# Antibody mutations at the surface of a DUF2249 domain

Target, a DUF2249 domain-containing protein from Pseudomonadota: MEGSDEILVDARGLAAPEPLERVMDALDTLGPGQTIRLLLHREPFPLYELLAERGYAHATHEDVEGNYVILIRSSHDPTAPPARE

Starting antibody Fv: VH: QVQLVQSGAEVKKPGASVKVSCRASGYTSLNNIISWVRQAPGQGLEWMGWIIPSIGVTDYSQKLQGRVTMTTDTSTNTVYMELRTLQSDDTAVYYCARELRKPTPSGKYEYKEVWGQGTTVTVSS VL: DVVMTQSPLSLPVTLGQPASISCRSSQSLQRYGGDPNLNWFQQGPGQSPRRLIYKVSNRYSGVPDRFSGSGSGTDFTLKISRVEAEDVGVYYCMQSEYTPYTFGGGTKVEIK

Modelled complex:
Amino acid sequence: MEGSDEILVDARGLAAPEPLERVMDALDTLGPGQTIRLLLHREPFPLYELLAERGYAHATHEDVEGNYVILIRSSHDPTAPPARE
Amino acid sequence: QVQLVQSGAEVKKPGASVKVSCRASGYTSLNNIISWVRQAPGQGLEWMGWIIPSIGVTDYSQKLQGRVTMTTDTSTNTVYMELRTLQSDDTAVYYCARELRKPTPSGKYEYKEVWGQGTTVTVSS
Amino acid sequence: DVVMTQSPLSLPVTLGQPASISCRSSQSLQRYGGDPNLNWFQQGPGQSPRRLIYKVSNRYSGVPDRFSGSGSGTDFTLKISRVEAEDVGVYYCMQSEYTPYTFGGGTKVEIK
């Protein structure tokens, strides 16, 4: 299941709107239990509304280098891993 | 092979609107943008904006904001650009362009860009 | 808007000679580490434009390796190592780092 659980979209340094284009491509392939990991240099506020409208949830954090990491999954994925522990 | 075919030349009076179509043939992702660029006679290129056909998201040049609308008909793989309240300085050739991306075995992306043939719009009294 | 200024405006060349075109932006295009979003286009006589270079130095598919790009910050250069007859036309730089995207005024390359 390694690799198939996560789809990496590294869009750092890409000209707008290519990050969005790549996210849309990844969403088209997103299967049950999968998460998209999106990397960007800036927080993509307009993306969040778009995701919610289409039934996707996100979680965003900033890594130690200042990159934004956005984890995207289906809002209704019944196979999503539970919280660990 | 991806091709972009645009609608034919238009002659308009000041104050009118024009709607130019751009139809893609061949395989293409609806997530790839269509950009519009215009070129006045004897002048350089001017970016007008882009649309992502699959979701209808657009971004327009601020100079044209309020006068331009880009729409899509995904069933016919066609994008439309409408420019309203035409003035004589809107006389130009209008191009659509689409960027294509293909992953390669090395993991890098191969970028290709396809342009329409251009649509001449003449605005005269 | 970011203003892109090209020089020279006209560049007559002899076949087989190198050519160099300069592009300067009104503000730095460097926002992050790595190459900024600076592009080069060519438009042959009576033809639609085509993109040659993205992110300063990367060639689009099908672009010959005699085309190379360089630069950073506000100063960018397109070089043609050996000009061929098919290279005639107008060359444009374009920045796609900030909306609206803006083109330079163009450099006309013609064979002497």
């Amino acid at each position: 299941m390694e690799g198939s659980d996560e789809i990496l979209v590294d869009a750092r340094g890409l000209a707008a709107p290519e990050p969005l284009e790549r996210v849309m491509d990844a969403l088209d392939t997103l299967g049950p239990g999968q998460t998209i990991r999106l990397l960007l240099h800036r927080e993509p506020f307009p993306l969040y509304e778009l995701l919610a409208e289409r039934g996707y949830a996100h979680a965003t954090h900033e890594d130690v280098e200042g990159n934004y990491v956005i984890l995207i999954r289906s809002s209704h994925d019944p196979t999503a891993p539970p919280a660990r522990e | 092979q991806v091709q972009l075919v645009q609608s034919g030349a238009e002659v308009k009076k000041p104050g009118a609107s024009v709607k130019v179509s751009c139809r893609a043939s061949g395989y293409t992702s609806l997530n790839n943008i269509i950009s519009w660029v215009r070129q006045a006679p004897g002048q350089g290129l001017e970016w007008m904006g882009w649309i992502i056909p699959s979701i209808g998201v657009t971004d327009y040049s601020q100079k044209l904001q309020g006068r331009v609308t880009m729409t899509t008909d995904t069933s016919t793989n066609t994008v439309y650009m409408e420019l309203r309240t035409l003035q004589s300085d809107d006389t130009a050739v209008y191009y659509c362009a689409r960027e294509l991306r293909k992953p390669t075995p090395s993991g890098k992306y191969e970028y290709k860009e396809v342009w329409g043939q251009g649509t001449t719009v003449t605005v005269s009294s | 808007d970011v203003v892109m200024t090209q020089s020279p405006l006209s560049l007559p060349v002899t076949l087989g000679q190198p050519a160099s075109i300069s592009c300067r932006s009104s503000q730095s295009l460097q926002r992050y580490g790595g190459d900024p979003n600076l592009n080069w286009f060519q438009q042959g006589p009576g033809q639609s434009p085509r993109r040659l270079i993205y992110k300063v130095s990367n060639r689009y598919s099908g672009v010959p390796d005699r085309f190379s790009g360089s630069g950073s910050g506000t100063d960018f250069t397109l070089k043609i190592s050996r000009v061929e007859a098919e290279d005639v036309g107008v060359y444009y730089c374009m920045q796609s780092e900030y909306t609206p995207y803006t083109f330079g005024g163009g450099t006309k390359v013609e064979i002497k």

The site on the target combines a helical surface with neighbouring loops. The helices present acidic E18, E21, D25 and D28, hydrophobic L20, M24 and L50, and basic R22 and R54. The loops contribute G13 through P17, along with H41 and R42. The heavy chain mainly faces the helices and P17, while the light chain faces the loops. Residues are numbered sequentially along each chain.

All structures and binding effects described here are computed predictions, not measurements. Each mutant is built on and compared with the reference, meaning the best design up to that point.

## The heavy chain around target P17 to D25

There is reason to expect that heavy-chain I52V makes binding weaker. In CDR-H2, I52 packs against target L20, whereas valine, one carbon smaller, only grazes P17 and L20. The extra reach of isoleucine probably helps cover this hydrophobic patch.

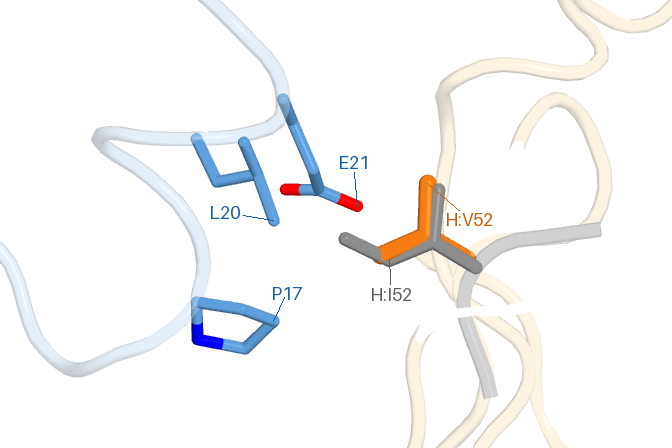
Heavy-chain I52V, with the old side chain in gray, the new one in orange and target P17, L20 and E21 in blue. Throughout, dashed lines are the polar contacts of just the one model drawn; some don't hold up in repeat predictions, and the text doesn't count them.

Heavy-chain V57P pushes predicted binding downward. V57 lies at the edge of target L20, and proline keeps no lasting contact. Packing shifts elsewhere: heavy-chain I33, W50 and I52 pick up target E18, A16 and E21, respectively, while R101 stops packing on E18. Proline's constrained backbone may reshape CDR-H2.

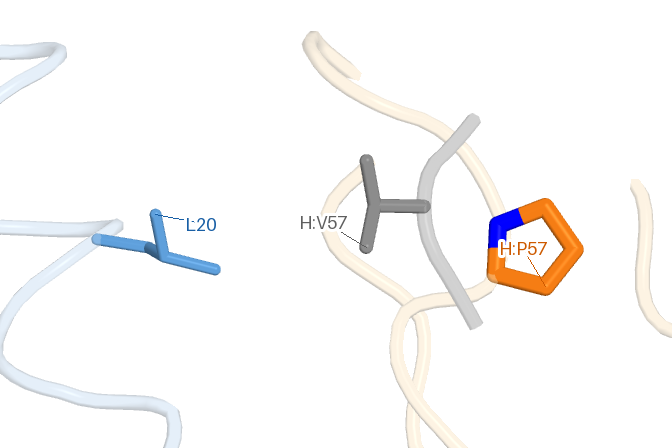
Heavy-chain V57P beside target L20.

The heavy-chain R101P mutant's modelled grip is about as tight as before. In CDR-H3, R101 packs on target E18 and E21 and forms salt bridges with both and with D25, while proline merely brushes E18. Relief from repulsion by nearby target R22 may offset the loss, but the contacts do not readily explain so little change. The reference keeps arginine.

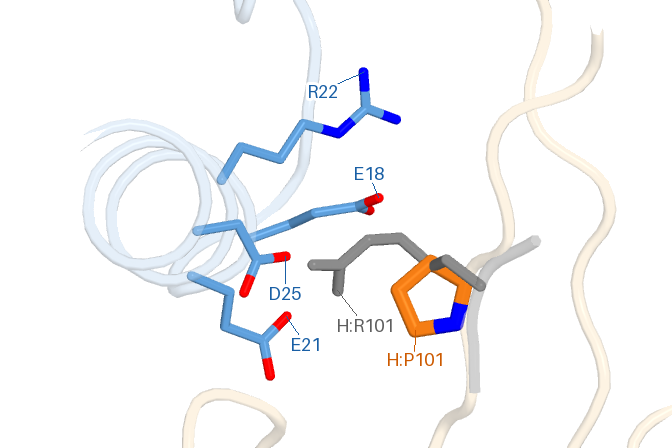
Heavy-chain R101P with target E18, E21, R22 and D25.

In the model, heavy-chain W50L appears to compromise binding. Both side chains pack on target P17, but with leucine, heavy-chain I33 loses its own P17 contact and R101 loses its packing and salt bridge with E18. Heavy-chain N31 and I52 gain contacts without making up the difference. The broad tryptophan ring may seat P17 in a way that supports the surrounding interactions.

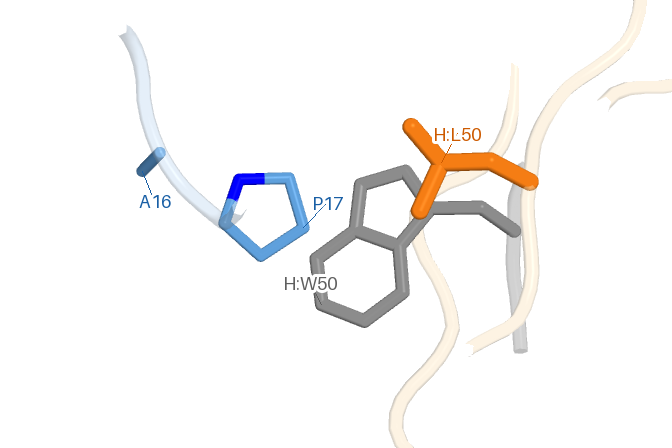
Heavy-chain W50L with target A16 and P17.

## The target's loops and acidic helix

Carrying light-chain Y101I, the binder forms a predicted interaction stronger than that of the reference. The CDR-L3 tyrosine hydrogen-bonds to the backbone of target A16, whereas isoleucine has no persistent target contact. Heavy-chain E99, already near target E18, also comes close to the like-charged E21. These changes do not account for the gain. The mutant becomes the reference.

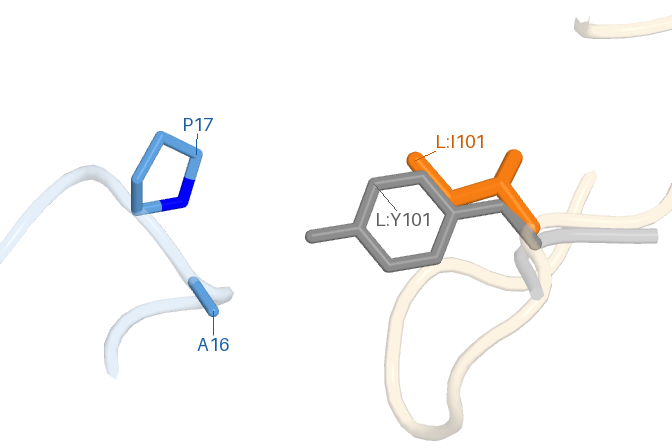
Light-chain Y101I with target A16 and P17.

With heavy-chain N31D, the modelled association seems to deteriorate sharply. In CDR-H1, N31 packs on target M24 and hydrogen-bonds to D25 and D28. The mutant cannot be placed reliably on the target, so its contacts are unknown. Aspartate preserves the size of asparagine but exchanges a hydrogen-bond donor for a negative charge, a likely mismatch beside acidic residues.

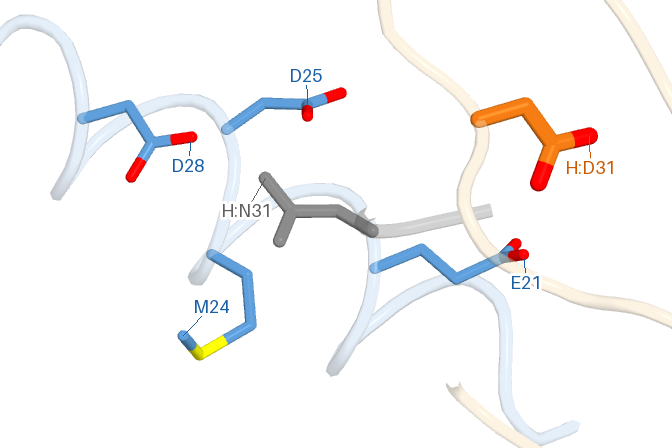
Heavy-chain N31D laid onto the earlier design's pose, with target E21, M24, D25 and D28.

There is reason to expect that light-chain N37H and I101F together make binding weaker. Histidine keeps the asparagine's hydrogen bond to the target G13 backbone and its packing on A15, adding a bond to the A15 backbone and packing on L14. F101 only skims A16. Light-chain K55 loses its bond to G13, and heavy-chain E99 is no longer close to E18 or E21. A richer set of local contacts thus fails to help, though neither mutation can be singled out.

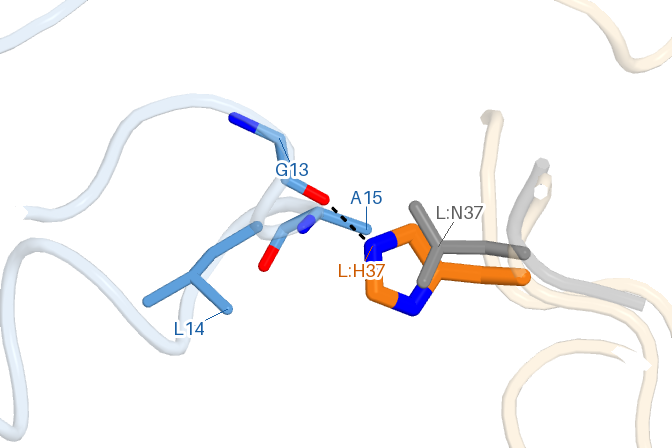
Light-chain N37H with target G13, L14 and A15.

Heavy-chain N31R with W50F pushes predicted binding far downward. No dependable binding arrangement emerges to replace the hold of N31 on target M24, D25 and D28 and of W50 on P17. Arginine complements the local charge but may be too long for the space. Phenylalanine also shrinks the ring against P17, so the cause is unresolved.

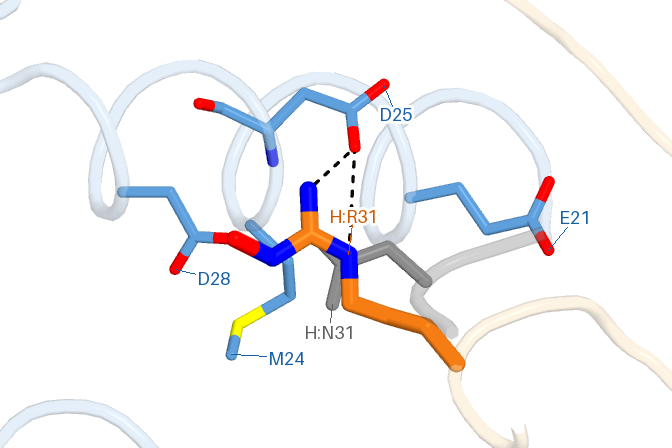
Heavy-chain N31R with target E21, M24, D25 and D28.

The mutant combining heavy-chain Y109S and light-chain Y32L has a looser modelled grip than the reference. In CDR-H3, serine replaces the tyrosine's packing on target R22 with a hydrogen bond. In CDR-L1, Y32 packs on target H41 and R42 and hydrogen-bonds to R42, while leucine makes no stable contact. Aromatic rings can lie favorably against arginine, and either lost ring could matter.

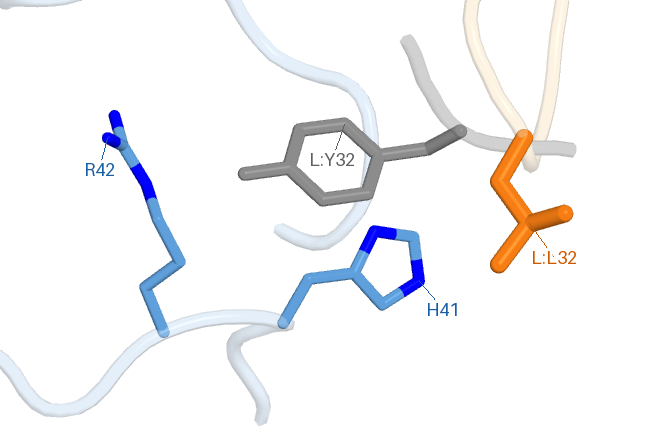
Light-chain Y32L with target H41 and R42.

In the predictions, heavy-chain Y109G with light-chain Y32Q appears to compromise binding. Glycine leaves nothing to pack on target R22, and Q32 trades the tyrosine's contacts for a hydrogen bond from its own backbone to H41. Light-chain R31 shifts from target R42 to pack on G13, heavy-chain E99 moves away from E21, and heavy-chain R101 loses its salt bridge with D25. Removing both rings again seems costly.

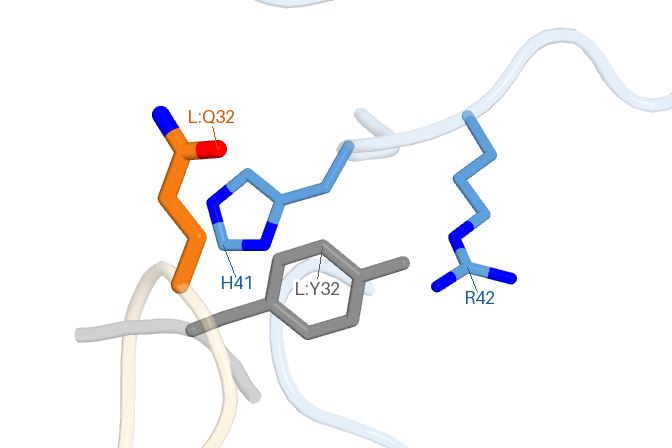
Light-chain Y32Q with target H41 and R42.

Carrying heavy-chain N31L, the binder forms a predicted interaction far weaker than that of the reference, with no trustworthy placement on the target. Leucine could suit target M24, but its side chain cannot hydrogen-bond to D25 or D28. Together, the substitutions at this position suggest a need for a compact, neutral hydrogen-bond donor.

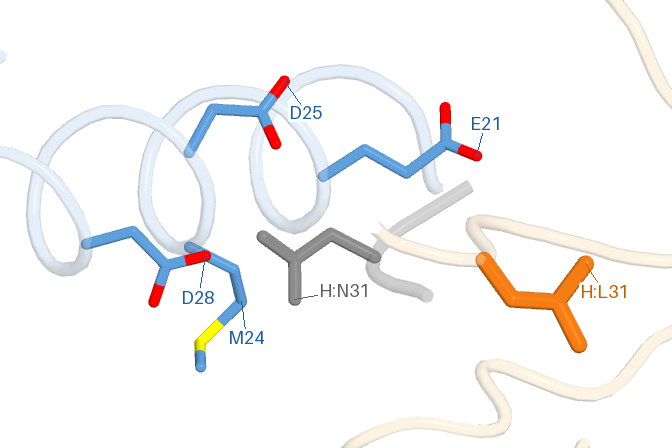
Heavy-chain N31L laid onto the earlier design's pose, with target E21, M24, D25 and D28.

With heavy-chain E99R and light-chain I101W, the modelled association seems to improve. E99 places a negative charge near target E18 and E21, whereas arginine forms salt bridges with both and packs on E18. Heavy-chain R101 gives up E18 and gains a hydrogen bond to the E21 backbone. Light-chain W101 packs on target P17, which isoleucine does not. Charge complementarity and ring packing are both plausible contributors, and the pair is carried into the reference.

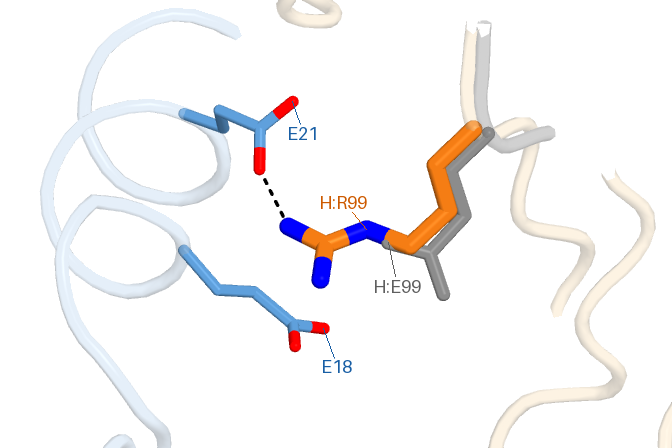
Heavy-chain E99R with target E18 and E21.

## CDR-H1, CDR-H2 and the edges of the site

There is reason to expect that heavy-chain S29A makes binding neither stronger nor weaker. In the reference, S29 hydrogen-bonds to target D25, a contact alanine cannot keep. Heavy-chain N32 gains a hydrogen bond to target E21, which may compensate. Serine is retained.

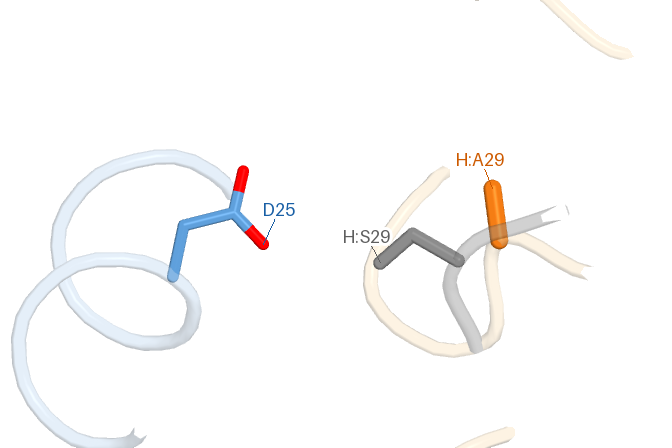
Heavy-chain S29A beside target D25.

Light-chain Y32K leaves predicted binding essentially where it is. Packing on target H41 and R42 gives way to a hydrogen bond between the lysine's backbone and H41. Light-chain R31 gains packing on target G13, while N37 loses its bond to that residue. The ring seems dispensable in this setting, but the mutation is not adopted.

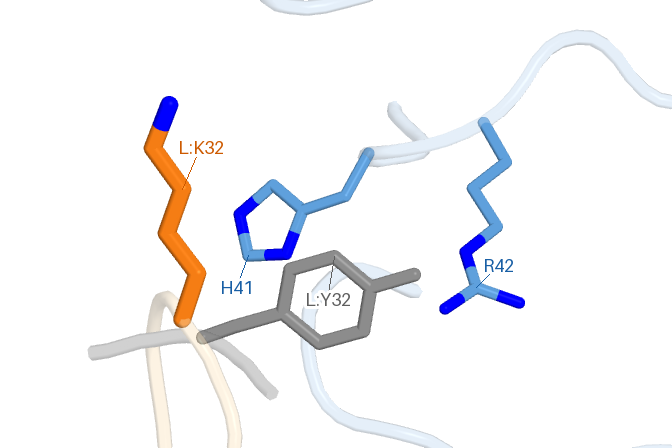
Light-chain Y32K with target H41 and R42.

The mutant with heavy-chain I55N and light-chain Y32S has a looser computed grip than the reference. I55 packs on target L20 and M24, whereas polar asparagine only lightly contacts these residues, L50 and R54. S32 makes a backbone hydrogen bond to target H41, as lysine does there without penalty. Lost hydrophobic packing at heavy-chain 55 is therefore the likelier cause, although it is not tested alone.

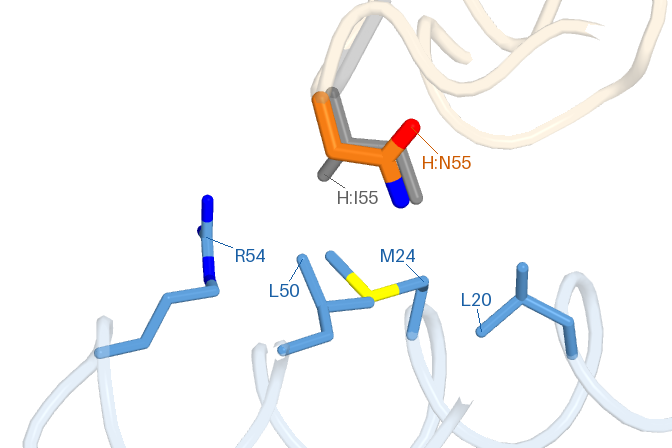
Heavy-chain I55N with target L20, M24, L50 and R54.

Light-chain Y32Q on its own appears neutral in the model and is not carried forward. Again, a backbone hydrogen bond to target H41 replaces ring packing on H41 and R42. This points to heavy-chain Y109G as the cause of the earlier paired loss, with the caveat that the reference has since changed.

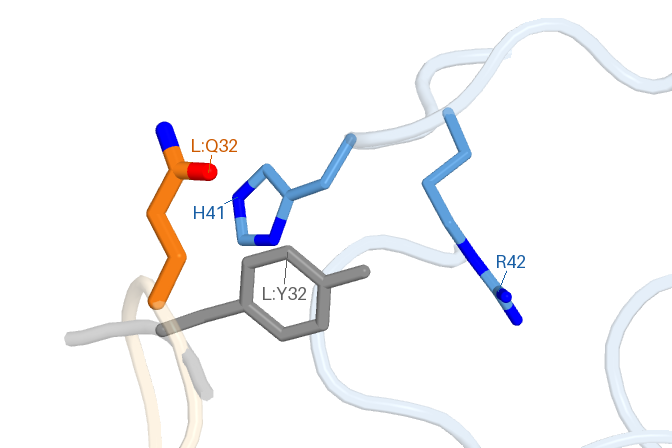
Light-chain Y32Q with target H41 and R42.

Carrying heavy-chain I33A, the binder forms a predicted interaction stronger than that of the reference. Alanine keeps the hydrogen bond from its backbone to target E21 but gives up isoleucine's packing on P17 and E21. Heavy-chain R99 also loses its salt bridge with E21, and R101 its bond to the E21 backbone. The contacts do not explain the gain, though a smaller side chain might relieve crowding. This mutant becomes the reference.

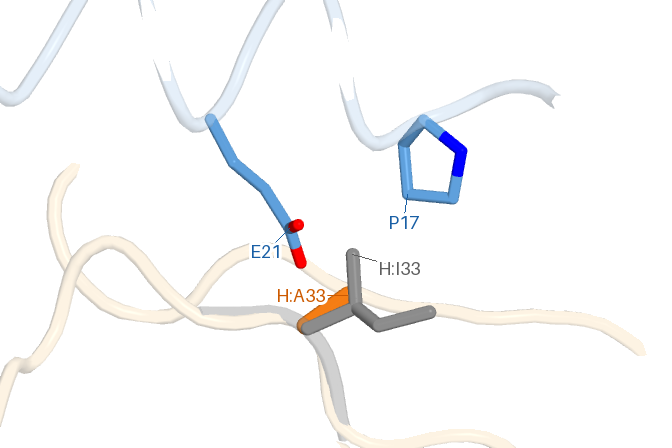
Heavy-chain I33A with target P17 and E21.

With heavy-chain P103K and K108E, the modelled association seems to hold. Neither CDR-H3 position has a sustained target contact before or after mutation, consistent with the lack of effect. The reference is unchanged.

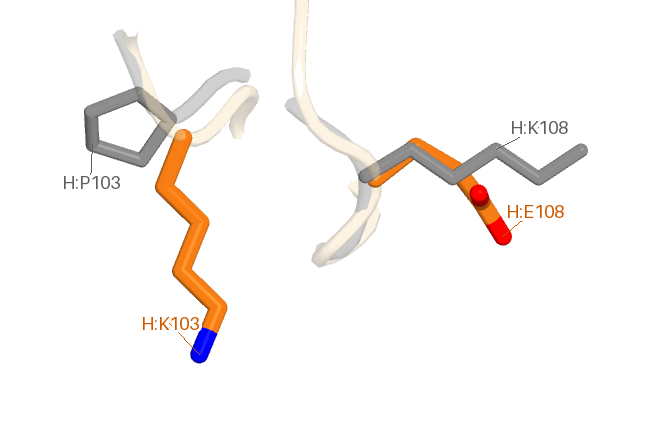
Heavy-chain P103K and K108E, with no target residue close enough to be drawn.

## The resulting interface

The best design carries heavy-chain I33A and E99R and light-chain Y101W, the last reached by way of isoleucine. It is predicted to bind far better than the starting antibody, and its interface is modelled with confidence.

Its sequence: VH: QVQLVQSGAEVKKPGASVKVSCRASGYTSLNNAISWVRQAPGQGLEWMGWIIPSIGVTDYSQKLQGRVTMTTDTSTNTVYMELRTLQSDDTAVYYCARRLRKPTPSGKYEYKEVWGQGTTVTVSS VL: DVVMTQSPLSLPVTLGQPASISCRSSQSLQRYGGDPNLNWFQQGPGQSPRRLIYKVSNRYSGVPDRFSGSGSGTDFTLKISRVEAEDVGVYYCMQSEYTPWTFGGGTKVEIK

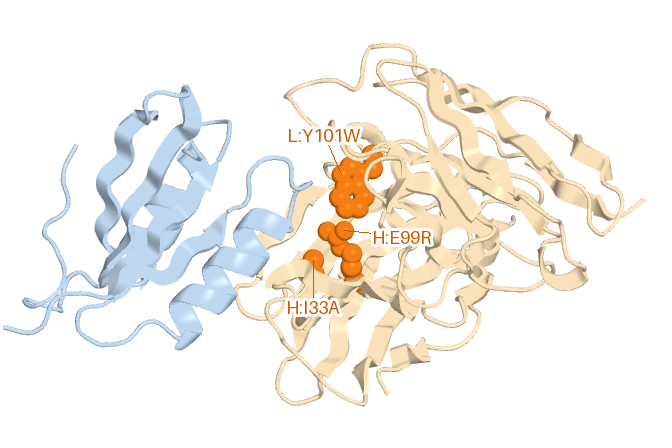
The whole final complex, with the target in pale blue, the binder in pale orange and side chains that differ from the start as orange spheres.

On the target's acidic helix, the predictions favor asparagine at heavy-chain 31, facing M24, D25 and D28, and a small side chain at heavy-chain 33, whose backbone reaches E21. They favor heavy-chain R99 against target E18 together with light-chain W101 against P17, although these are tested only as a pair. Heavy-chain W50 also covers P17, and hydrophobic I52, V57 and probably I55 suit the patch around target L20. A tyrosine at heavy-chain 109, lying on target R22, also seems preferred.

Heavy-chain Y111 hydrogen-bonds to target E18 and R22, and light-chain N37 and K55 to the G13 backbone, but their individual value is untested. Heavy-chain 29, 101, 103 and 108 and light-chain 32 tolerate at least some substitutions.

The predictions argue most strongly against replacing heavy-chain N31. They also disfavor shrinking the hydrophobic side chains of CDR-H2 or placing proline at heavy-chain 57. On this target, added contacts alone do not signal better predicted binding, and some favored mutations remove them.